A tryptophan on a surface loop is the landmark of this site on JAMM1, a desampylating metalloprotease. Beside it lie a helix that mixes greasy and acidic side chains and a strand with an exposed backbone. A nanobody aimed at this surface was altered a few residues at a time. Every structure and binding effect described here was computed, not measured.

Target: MLELGRAAYDAVLDHARADAPREACGALLGYCEDDRVLVEAVRRVPNVADAPRLTYELDPETTLSVFDEAEATGREVVGFYHSHPAGPAQMSDTDREEASWPGYVYVLASLAARPALLDAWTWTGERFEREAVVLRED

Starting nanobody: QVQLVESGGGLVQPGGSLRLSCVASGFTLRYYAMNWFRQAPGKEREFVAGVNIIYNRTYYADSVKGRFTVSRDDAKNTVYLQMNSLKPEDTGVYYCKRTGPSGTDDLWGQGTQVTVSS

Computed backbone of the complex, before any changes:
Amino acid sequence: MLELGRAAYDAVLDHARADAPREACGALLGYCEDDRVLVEAVRRVPNVADAPRLTYELDPETTLSVFDEAEATGREVVGFYHSHPAGPAQMSDTDREEASWPGYVYVLASLAARPALLDAWTWTGERFEREAVVLRED
Amino acid sequence: QVQLVESGGGLVQPGGSLRLSCVASGFTLRYYAMNWFRQAPGKEREFVAGVNIIYNRTYYADSVKGRFTVSRDDAKNTVYLQMNSLKPEDTGVYYCKRTGPSGTDDLWGQGTQVTVSS
């Protein structure tokens, strides 16, 4: 189960809309407890892919600084997000599976959906397992 | 030079044990996921086990959970795979892989053969 605050949820969608038609990407900061992942904050990371309308690549230096920030503030990087401005709402890229970190949550913002949606999966090392997305209010 | 070198493979009887090593050169492990994969003849590579170095969290494929243990020695820049209660279906070439957060900076080792046979 993935739990996000309203501000974090909105921030992912805002980033996805601002960067369209390029794929947006970034990091999710919070905690993992048992079967729950709590997202407290998100951080935008520049997409440095050669073809950013088709795929994403997190800028390495910015990503490292996000890990350092999380540590300094008593949080963890629990996952990452990216957007599909027009593509399907699914994790179907085989190369992305081999590039995914076991135990991490991967959030996809799908702008073609009406209304736009966040979907989440956890990569187990063998498969993406769908996560229920629970929106928390203040 | 940036590389990963696996060792410790061999021929072992069912129920036996092996310990694989993956020595990293030219980089430090901190900001990577370090994973073990295996490939049996005629099959695709499959995930076996891994460790997230920063948070020291380990992950296992269902088929090896409880039998295999991944660990590391930061001083030697090395990741290990302890394989216990080996079965014939564990036979294959075992690869160590470094994976960056977005799949960039990926690096594969050359592999080490593990054969479990009577």

Numbering runs sequentially along each chain, without an antibody scheme. At the start, the nanobody's CDR1 lay against the helix carrying target F67, CDR2 reached target E76 and V77, and CDR3 ran alongside that tryptophan, W101. Each candidate was compared with the reference, the best design up to that point. All changes are in the binder.

## Candidate 1: Y55→F + G103→D

Binder Y55 packed against target F67 and E76 and hydrogen-bonded to the V77 backbone, while binder G103 only grazed target A99. The candidate came out far behind in the prediction, with no reliable pose. Phenylalanine lacks the hydroxyl for that backbone bond, but the new aspartate could also have been responsible.

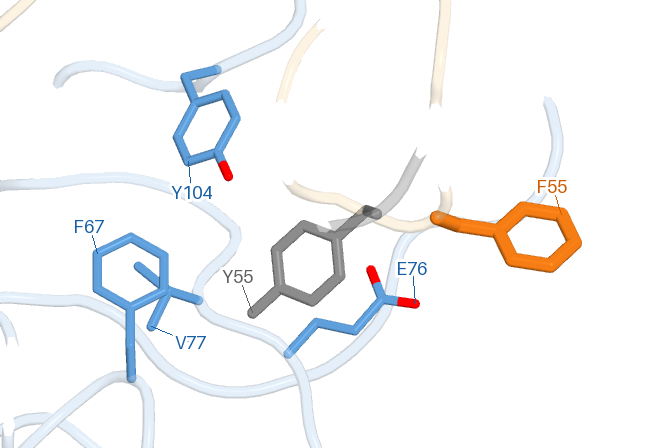
Y55→F laid onto the earlier pose near target F67, E76 and V77, with the old side chain gray, the new one orange and target residues blue. Only one of the repeated predictions is pictured each time, with dashes for its possible hydrogen bonds; the text counts only contacts that most of the models share.

## Candidate 2: Y31→F + Y55→F

This pair removed the hydroxyl from binder Y55 and from Y31, which rested on target L64 and F67 and hydrogen-bonded to D68. The result was expected to be a much weaker binder.

F31 kept its packing but lost the bond. F55 let go of target F67 and the V77 backbone bond, shifting toward C32 and V78, and binder R57 lost its salt bridge to target E76. The hydroxyls probably helped hold the rings in place.

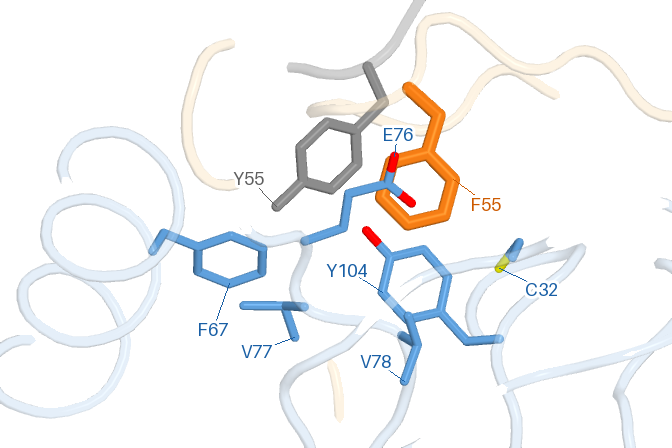
Y55→F among target C32, F67, E76, V77 and V78.

## Candidate 3: Y31→W + Y32→F + K97→Q

Binder Y31 sat on the target helix, Y32 brushed target W101, and K97 had no lasting contact. The predicted effect was strongly negative, and the complex could not be modelled with confidence. Tryptophan may have been too bulky at 31, though the other changes could share the blame.

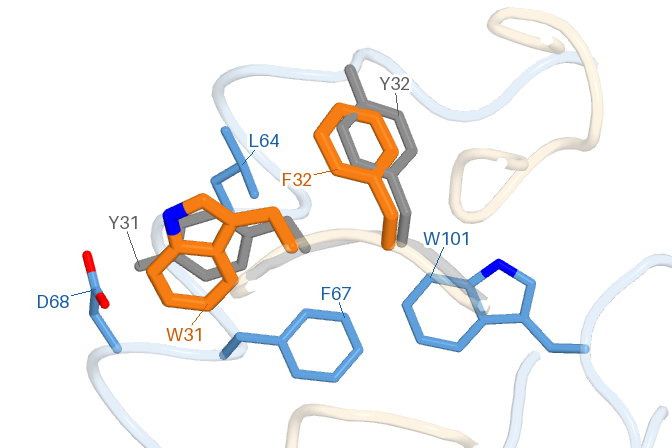
Y31→W and Y32→F beside target L64, F67, D68 and W101.

## Candidate 4: A33→N + Y55→F

Binder A33 lay against target W101, and Y55 bonded to the target V77 backbone. Changing them was expected to hurt badly. No dependable pose emerged. Besides the missing hydroxyl, a larger, polar side chain next to the tryptophan ring was a plausible problem.

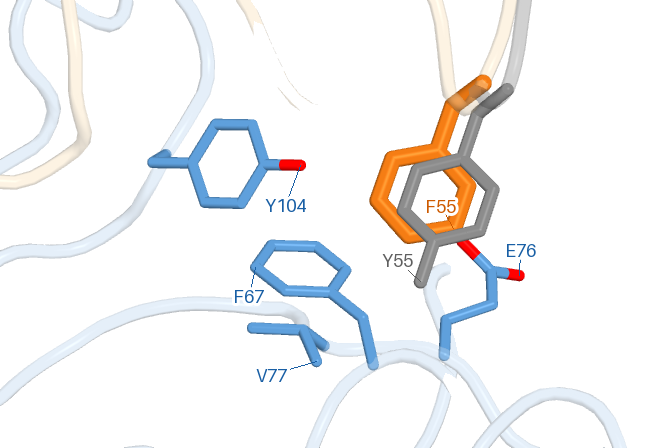
Y55→F near target F67, E76, V77 and Y104.

## Candidate 5: R30→Y + Y55→H + Y59→S

Binder R30 formed a salt bridge with target E71, Y55 linked target F67 to the strand, and Y59 covered target P102 and G103. This candidate came out behind in the prediction.

Y30 offered E71 a neutral hydrogen bond instead. H55 preserved the bond to V77 but no longer packed on F67, and S59 touched P102 and bonded to the target G103 backbone. Those bonds apparently did not make up for the lost charge pairing and aromatic surface.

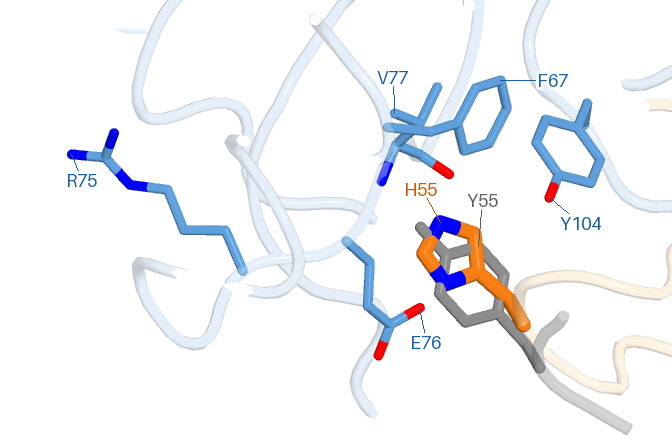
Y55→H with target F67, E76, V77 and Y104.

## Candidate 6: G100→S + S102→N

Binder G100 made a backbone hydrogen bond to target W101, while S102 nestled against target E57 and L58 and bonded to the L58 backbone. The prediction put the pair far behind.

Binder S100 kept the backbone bond, but N102 only skimmed the target, and the bridge from binder R57 to target E76 disappeared. Losing those contacts with little in return may explain the drop.

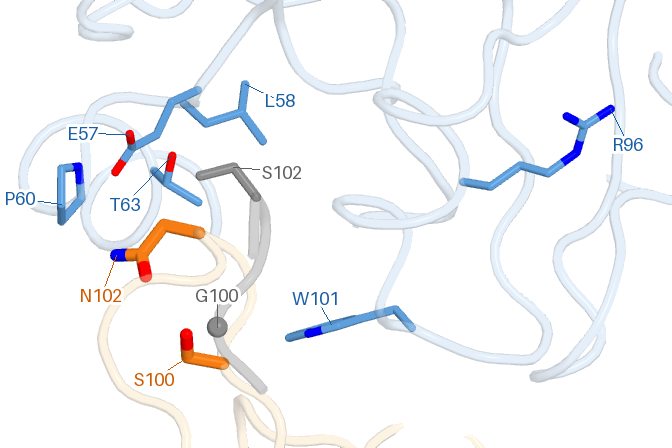
S102→N and G100→S near target E57, L58, P60 and W101.

## Candidate 7: N52→I + S102→G

Binder N52 touched and hydrogen-bonded to target Y104, and S102 held the target L58 backbone. The candidate was expected to be a stronger binder and became the reference.

I52 packed against both target W101 and Y104, a natural setting for a hydrophobic side chain. G102 made little contact, but binder N35 gained a bond to the target S100 backbone, T99 settled against that same serine, and R57 reached target C32. Better packing or a more flexible CDR3 could each have contributed.

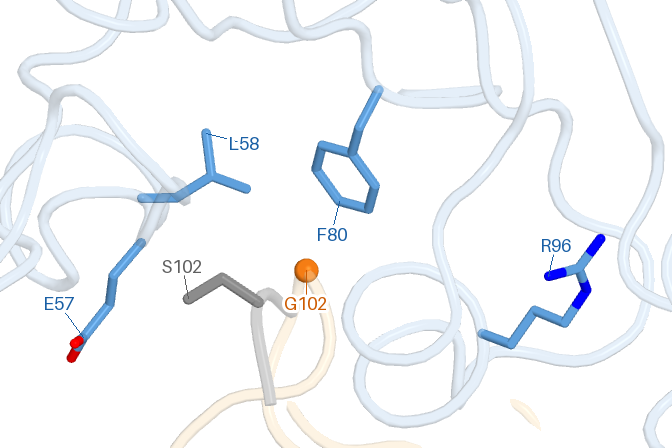
S102→G near target E57, L58 and F80.

## Candidate 8: T99→D + G100→D

Binder T99 packed on target S100 and W101, and both it and G100 bonded to W101 through the backbone. The predicted effect was positive, so both aspartates were carried forward.

The bonds to W101 survived, and D100 added a backbone bond to target S100. However, D99 no longer packed on W101, and binder I52 slipped off target Y104. Neither aspartate formed a salt bridge, so the gain may have come from the loop's shape.

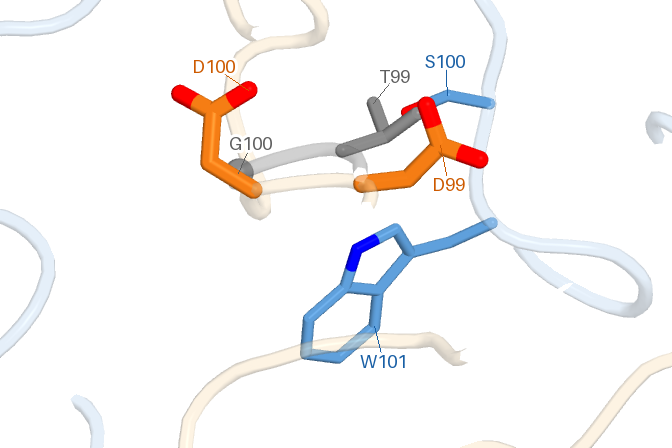
T99→D and G100→D alongside target S100 and W101.

## Candidate 9: L29→S + T104→S

Binder L29 had no persistent contact, and T104 leaned on target E57. The prediction came out about level, and the reference stayed.

The serines just brushed target L64 and P60. Binder Y31 gained packing on target D68 and a bond to E71, and I52 regained target Y104. Meanwhile, binder I54 left target F67 and D100 lost its backbone bonds. Gains and losses seemed to cancel.

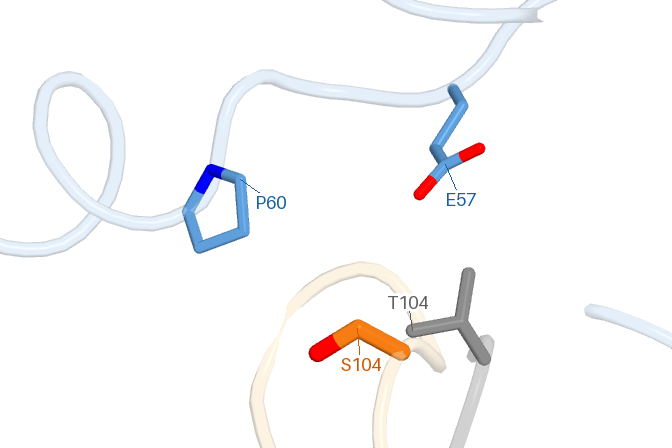
T104→S near target E57 and P60.

## Candidate 10: Y55→D + P101→Y

Binder Y55 lay on target F67 and the strand, and P101 was tucked among target T63, F67, F80 and W101. This was expected to be a far weaker binder, and it had no credible pose. Aspartate would put a negative charge by target E76, while tyrosine could overfill the proline's hollow. Either might have sufficed.

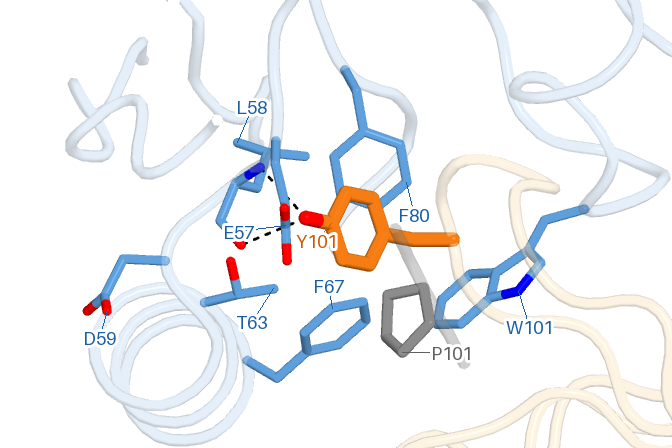
P101→Y among target T63, F67, F80 and W101.

## Candidate 11: N35→A + T104→R

Binder N35 bonded to the target S100 backbone, and T104 touched target E57. Replacing them was expected to hurt considerably.

R104 found a salt bridge with target D95, but A35 made no stable contact, and binder D100 also lost its bond to target S100. An exposed charge pair was probably a poor trade for that hold on the loop.

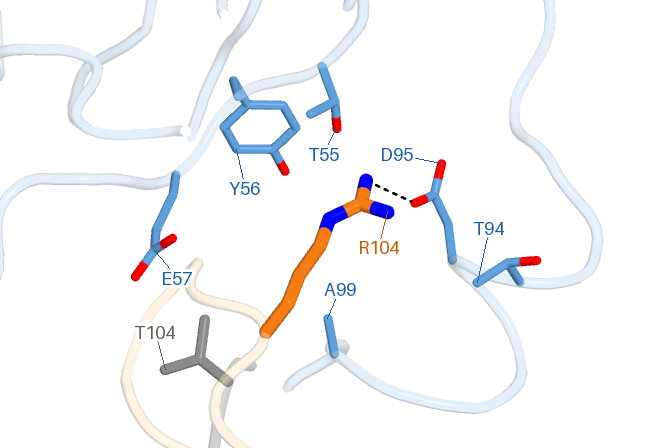
T104→R near target E57, T94 and D95.

## Candidate 12: R30→Y + N35→Y

Binder R30 paired with target E71, and N35 held the target S100 backbone. The double tyrosine finished far behind in the prediction.

Y35 bonded to the backbone of target S100 and W101 and packed on P102. Yet Y30 again reduced the salt bridge to a hydrogen bond, binder A61 left target E126, and binder P101 left target F80. The bulky ring at 35 may have nudged the rest of the interface out of place.

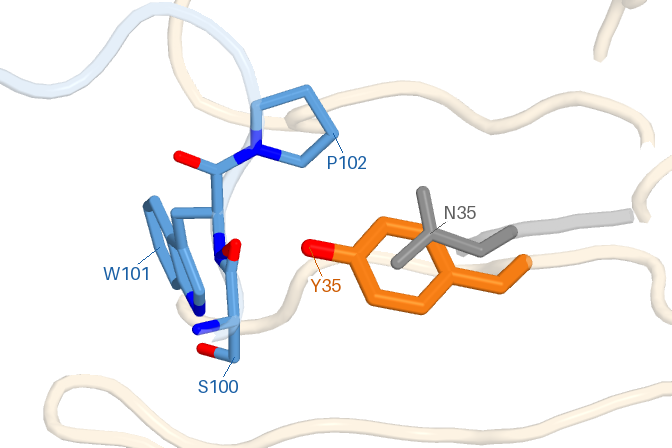
N35→Y beside target S100, W101 and P102.

## Candidate 13: I52→A + R57→Y + G103→K

Binder I52 packed on target W101, R57 touched target C32 and paired with E76, and G103 hardly reached target E98 and S100. The predicted effect was sharply negative, leaving no trustworthy pose. Reduced hydrophobic cover and a missing salt bridge were likely costs, though neither could be separated from the new lysine.

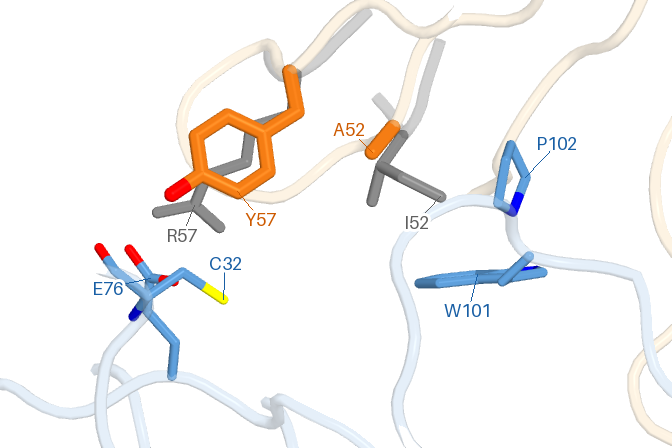
R57→Y and I52→A laid onto the earlier pose, with target C32, E76, W101 and P102.

## Candidate 14: R30→K + G102→Y

Binder R30 bridged to target E71, while G102 made only glancing contact with target L58 and E98. These changes were expected to make little difference and were not kept.

Lysine maintained the salt bridge. Y102 packed against target L58, P60 and T63, but binder P101 lost T63, I54 lost F67 and T104 lost E57. The ring seemed largely to exchange old contacts for new ones.

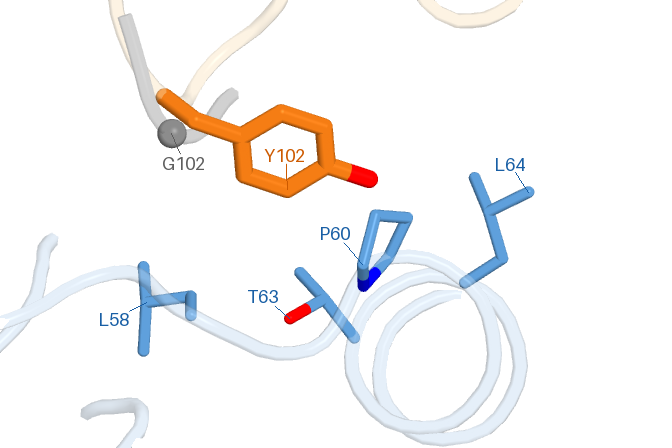
G102→Y near target L58, P60, T63 and L64.

## Candidate 15: L29→S + T104→S + D106→H

Of these binder residues, only T104 had a steady contact, with target E57. The candidate came out ahead in the prediction and became the reference.

S104 packed on target P60. As in candidate 9, binder Y31 gained contacts with target D68 and E71, I52 regained Y104 and I54 left F67. This time D100 kept its bond to target W101, although binder P101 left target F80.

Only D106→H distinguished the two candidates, so it appeared to tip the balance. H106 had no steady target contact, which suggests an indirect effect, perhaps on CDR3's shape or charge.

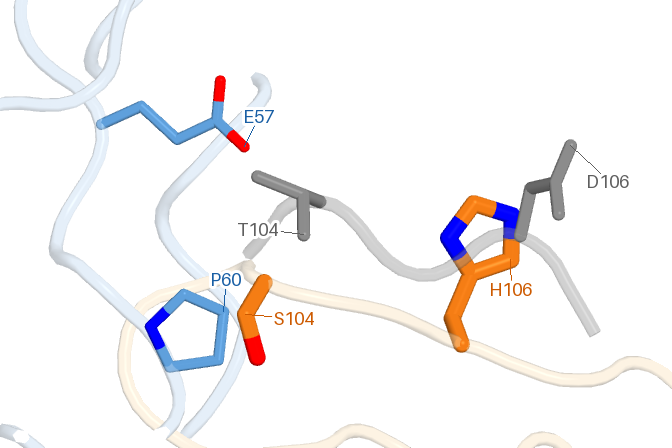
T104→S and D106→H, with target E57 and P60.

## Candidate 16: N35→R + R57→Q + G103→A

Binder N35 bonded to target S100, R57 met target C32 and E76, and G103 lay at the edge of the site. A much weaker binder was expected, and its placement was uncertain. Glutamine could not sustain the salt bridge, and arginine may have crowded position 35.

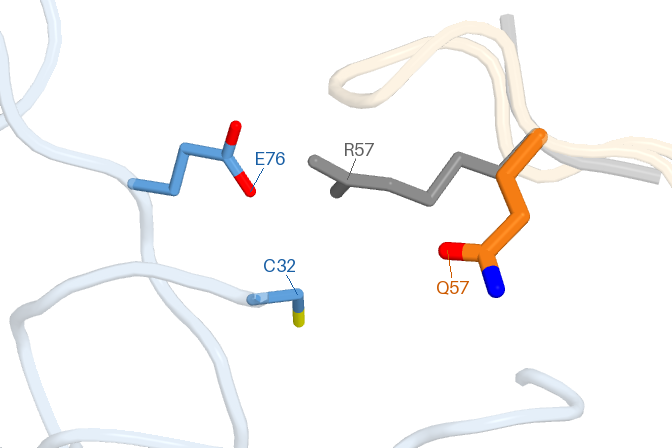
R57→Q laid onto the earlier pose beside target C32 and E76.

## Candidate 17: A33→D + I52→T

Binder A33 and I52 both packed on target W101, with I52 also reaching Y104. The prediction left this pair far behind, without a convincing pose. Both changes brought polar groups to an aromatic patch, where shedding their water would probably be costly.

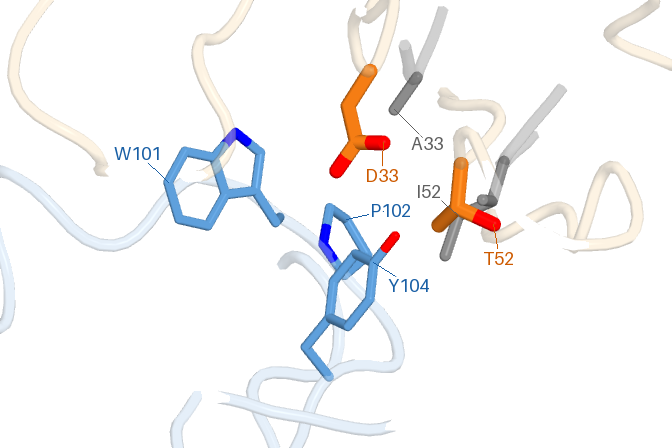
I52→T and A33→D near target W101, P102 and Y104.

## Candidate 18: Y55→F + Y59→F

Binder Y55 touched target F67 and E76 and bonded to V77, while Y59 covered target P102 and G103. Removing their hydroxyls was expected to hurt.

F59 retained the same packing. F55 lost F67 and the backbone bond, lying against target E76 and Y104 instead. That made position 55 the likelier cause, though it was never changed alone.

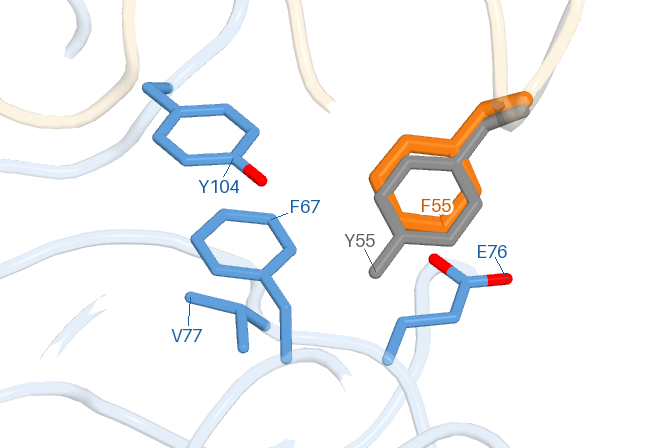
Y55→F with target F67, E76, V77 and Y104.

## What this target wants

Candidate 15 was the best design overall, carrying L29→S + N52→I + T99→D + G100→D + S102→G + T104→S + D106→H. It came out far ahead of the start in the prediction, with a confidently modelled interface.

Final nanobody: QVQLVESGGGLVQPGGSLRLSCVASGFTSRYYAMNWFRQAPGKEREFVAGVIIIYNRTYYADSVKGRFTVSRDDAKNTVYLQMNSLKPEDTGVYYCKRDDPGGSDHLWGQGTQVTVSS

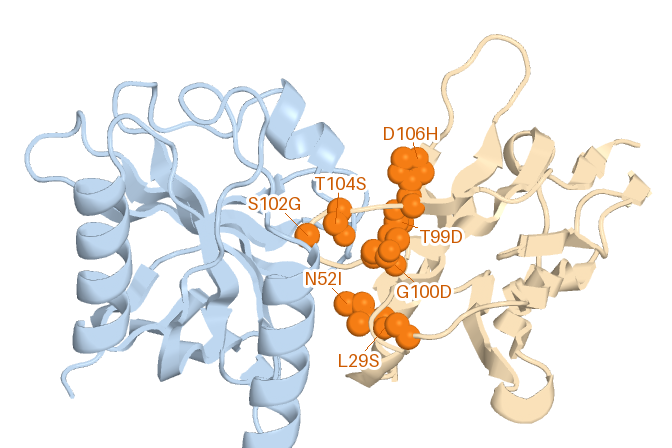
The whole final complex, with the target pale blue, the binder pale orange and the side chains that differ from the start shown as orange spheres.

The predictions favored compact, nonpolar residues around target W101: alanine at binder position 33, isoleucine at 52 and proline at 101. They also favored hydrogen bonds to that loop's backbone, from binder N35 and the main chain at 99 and 100, where a pair of aspartates did well.

Around this core, the favored design used tyrosines at 31 and 55 to combine packing on target F67 with hydrogen bonding, and an aromatic ring at 59 to cover target P102. Positive side chains at 30 and 57 met target E71 and E76, with lysine a plausible alternative at 30. The framework contributed binder F47 against target P102 and D62 paired with target R127, though neither was varied.

Since changes came in groups, the warnings are tentative. The predictions went against candidates that replaced binder Y55 or N35, removed the charge at 30 or 57, or put polar side chains at 33. An extra salt bridge or a larger ring did not pay when existing contacts were lost along the way.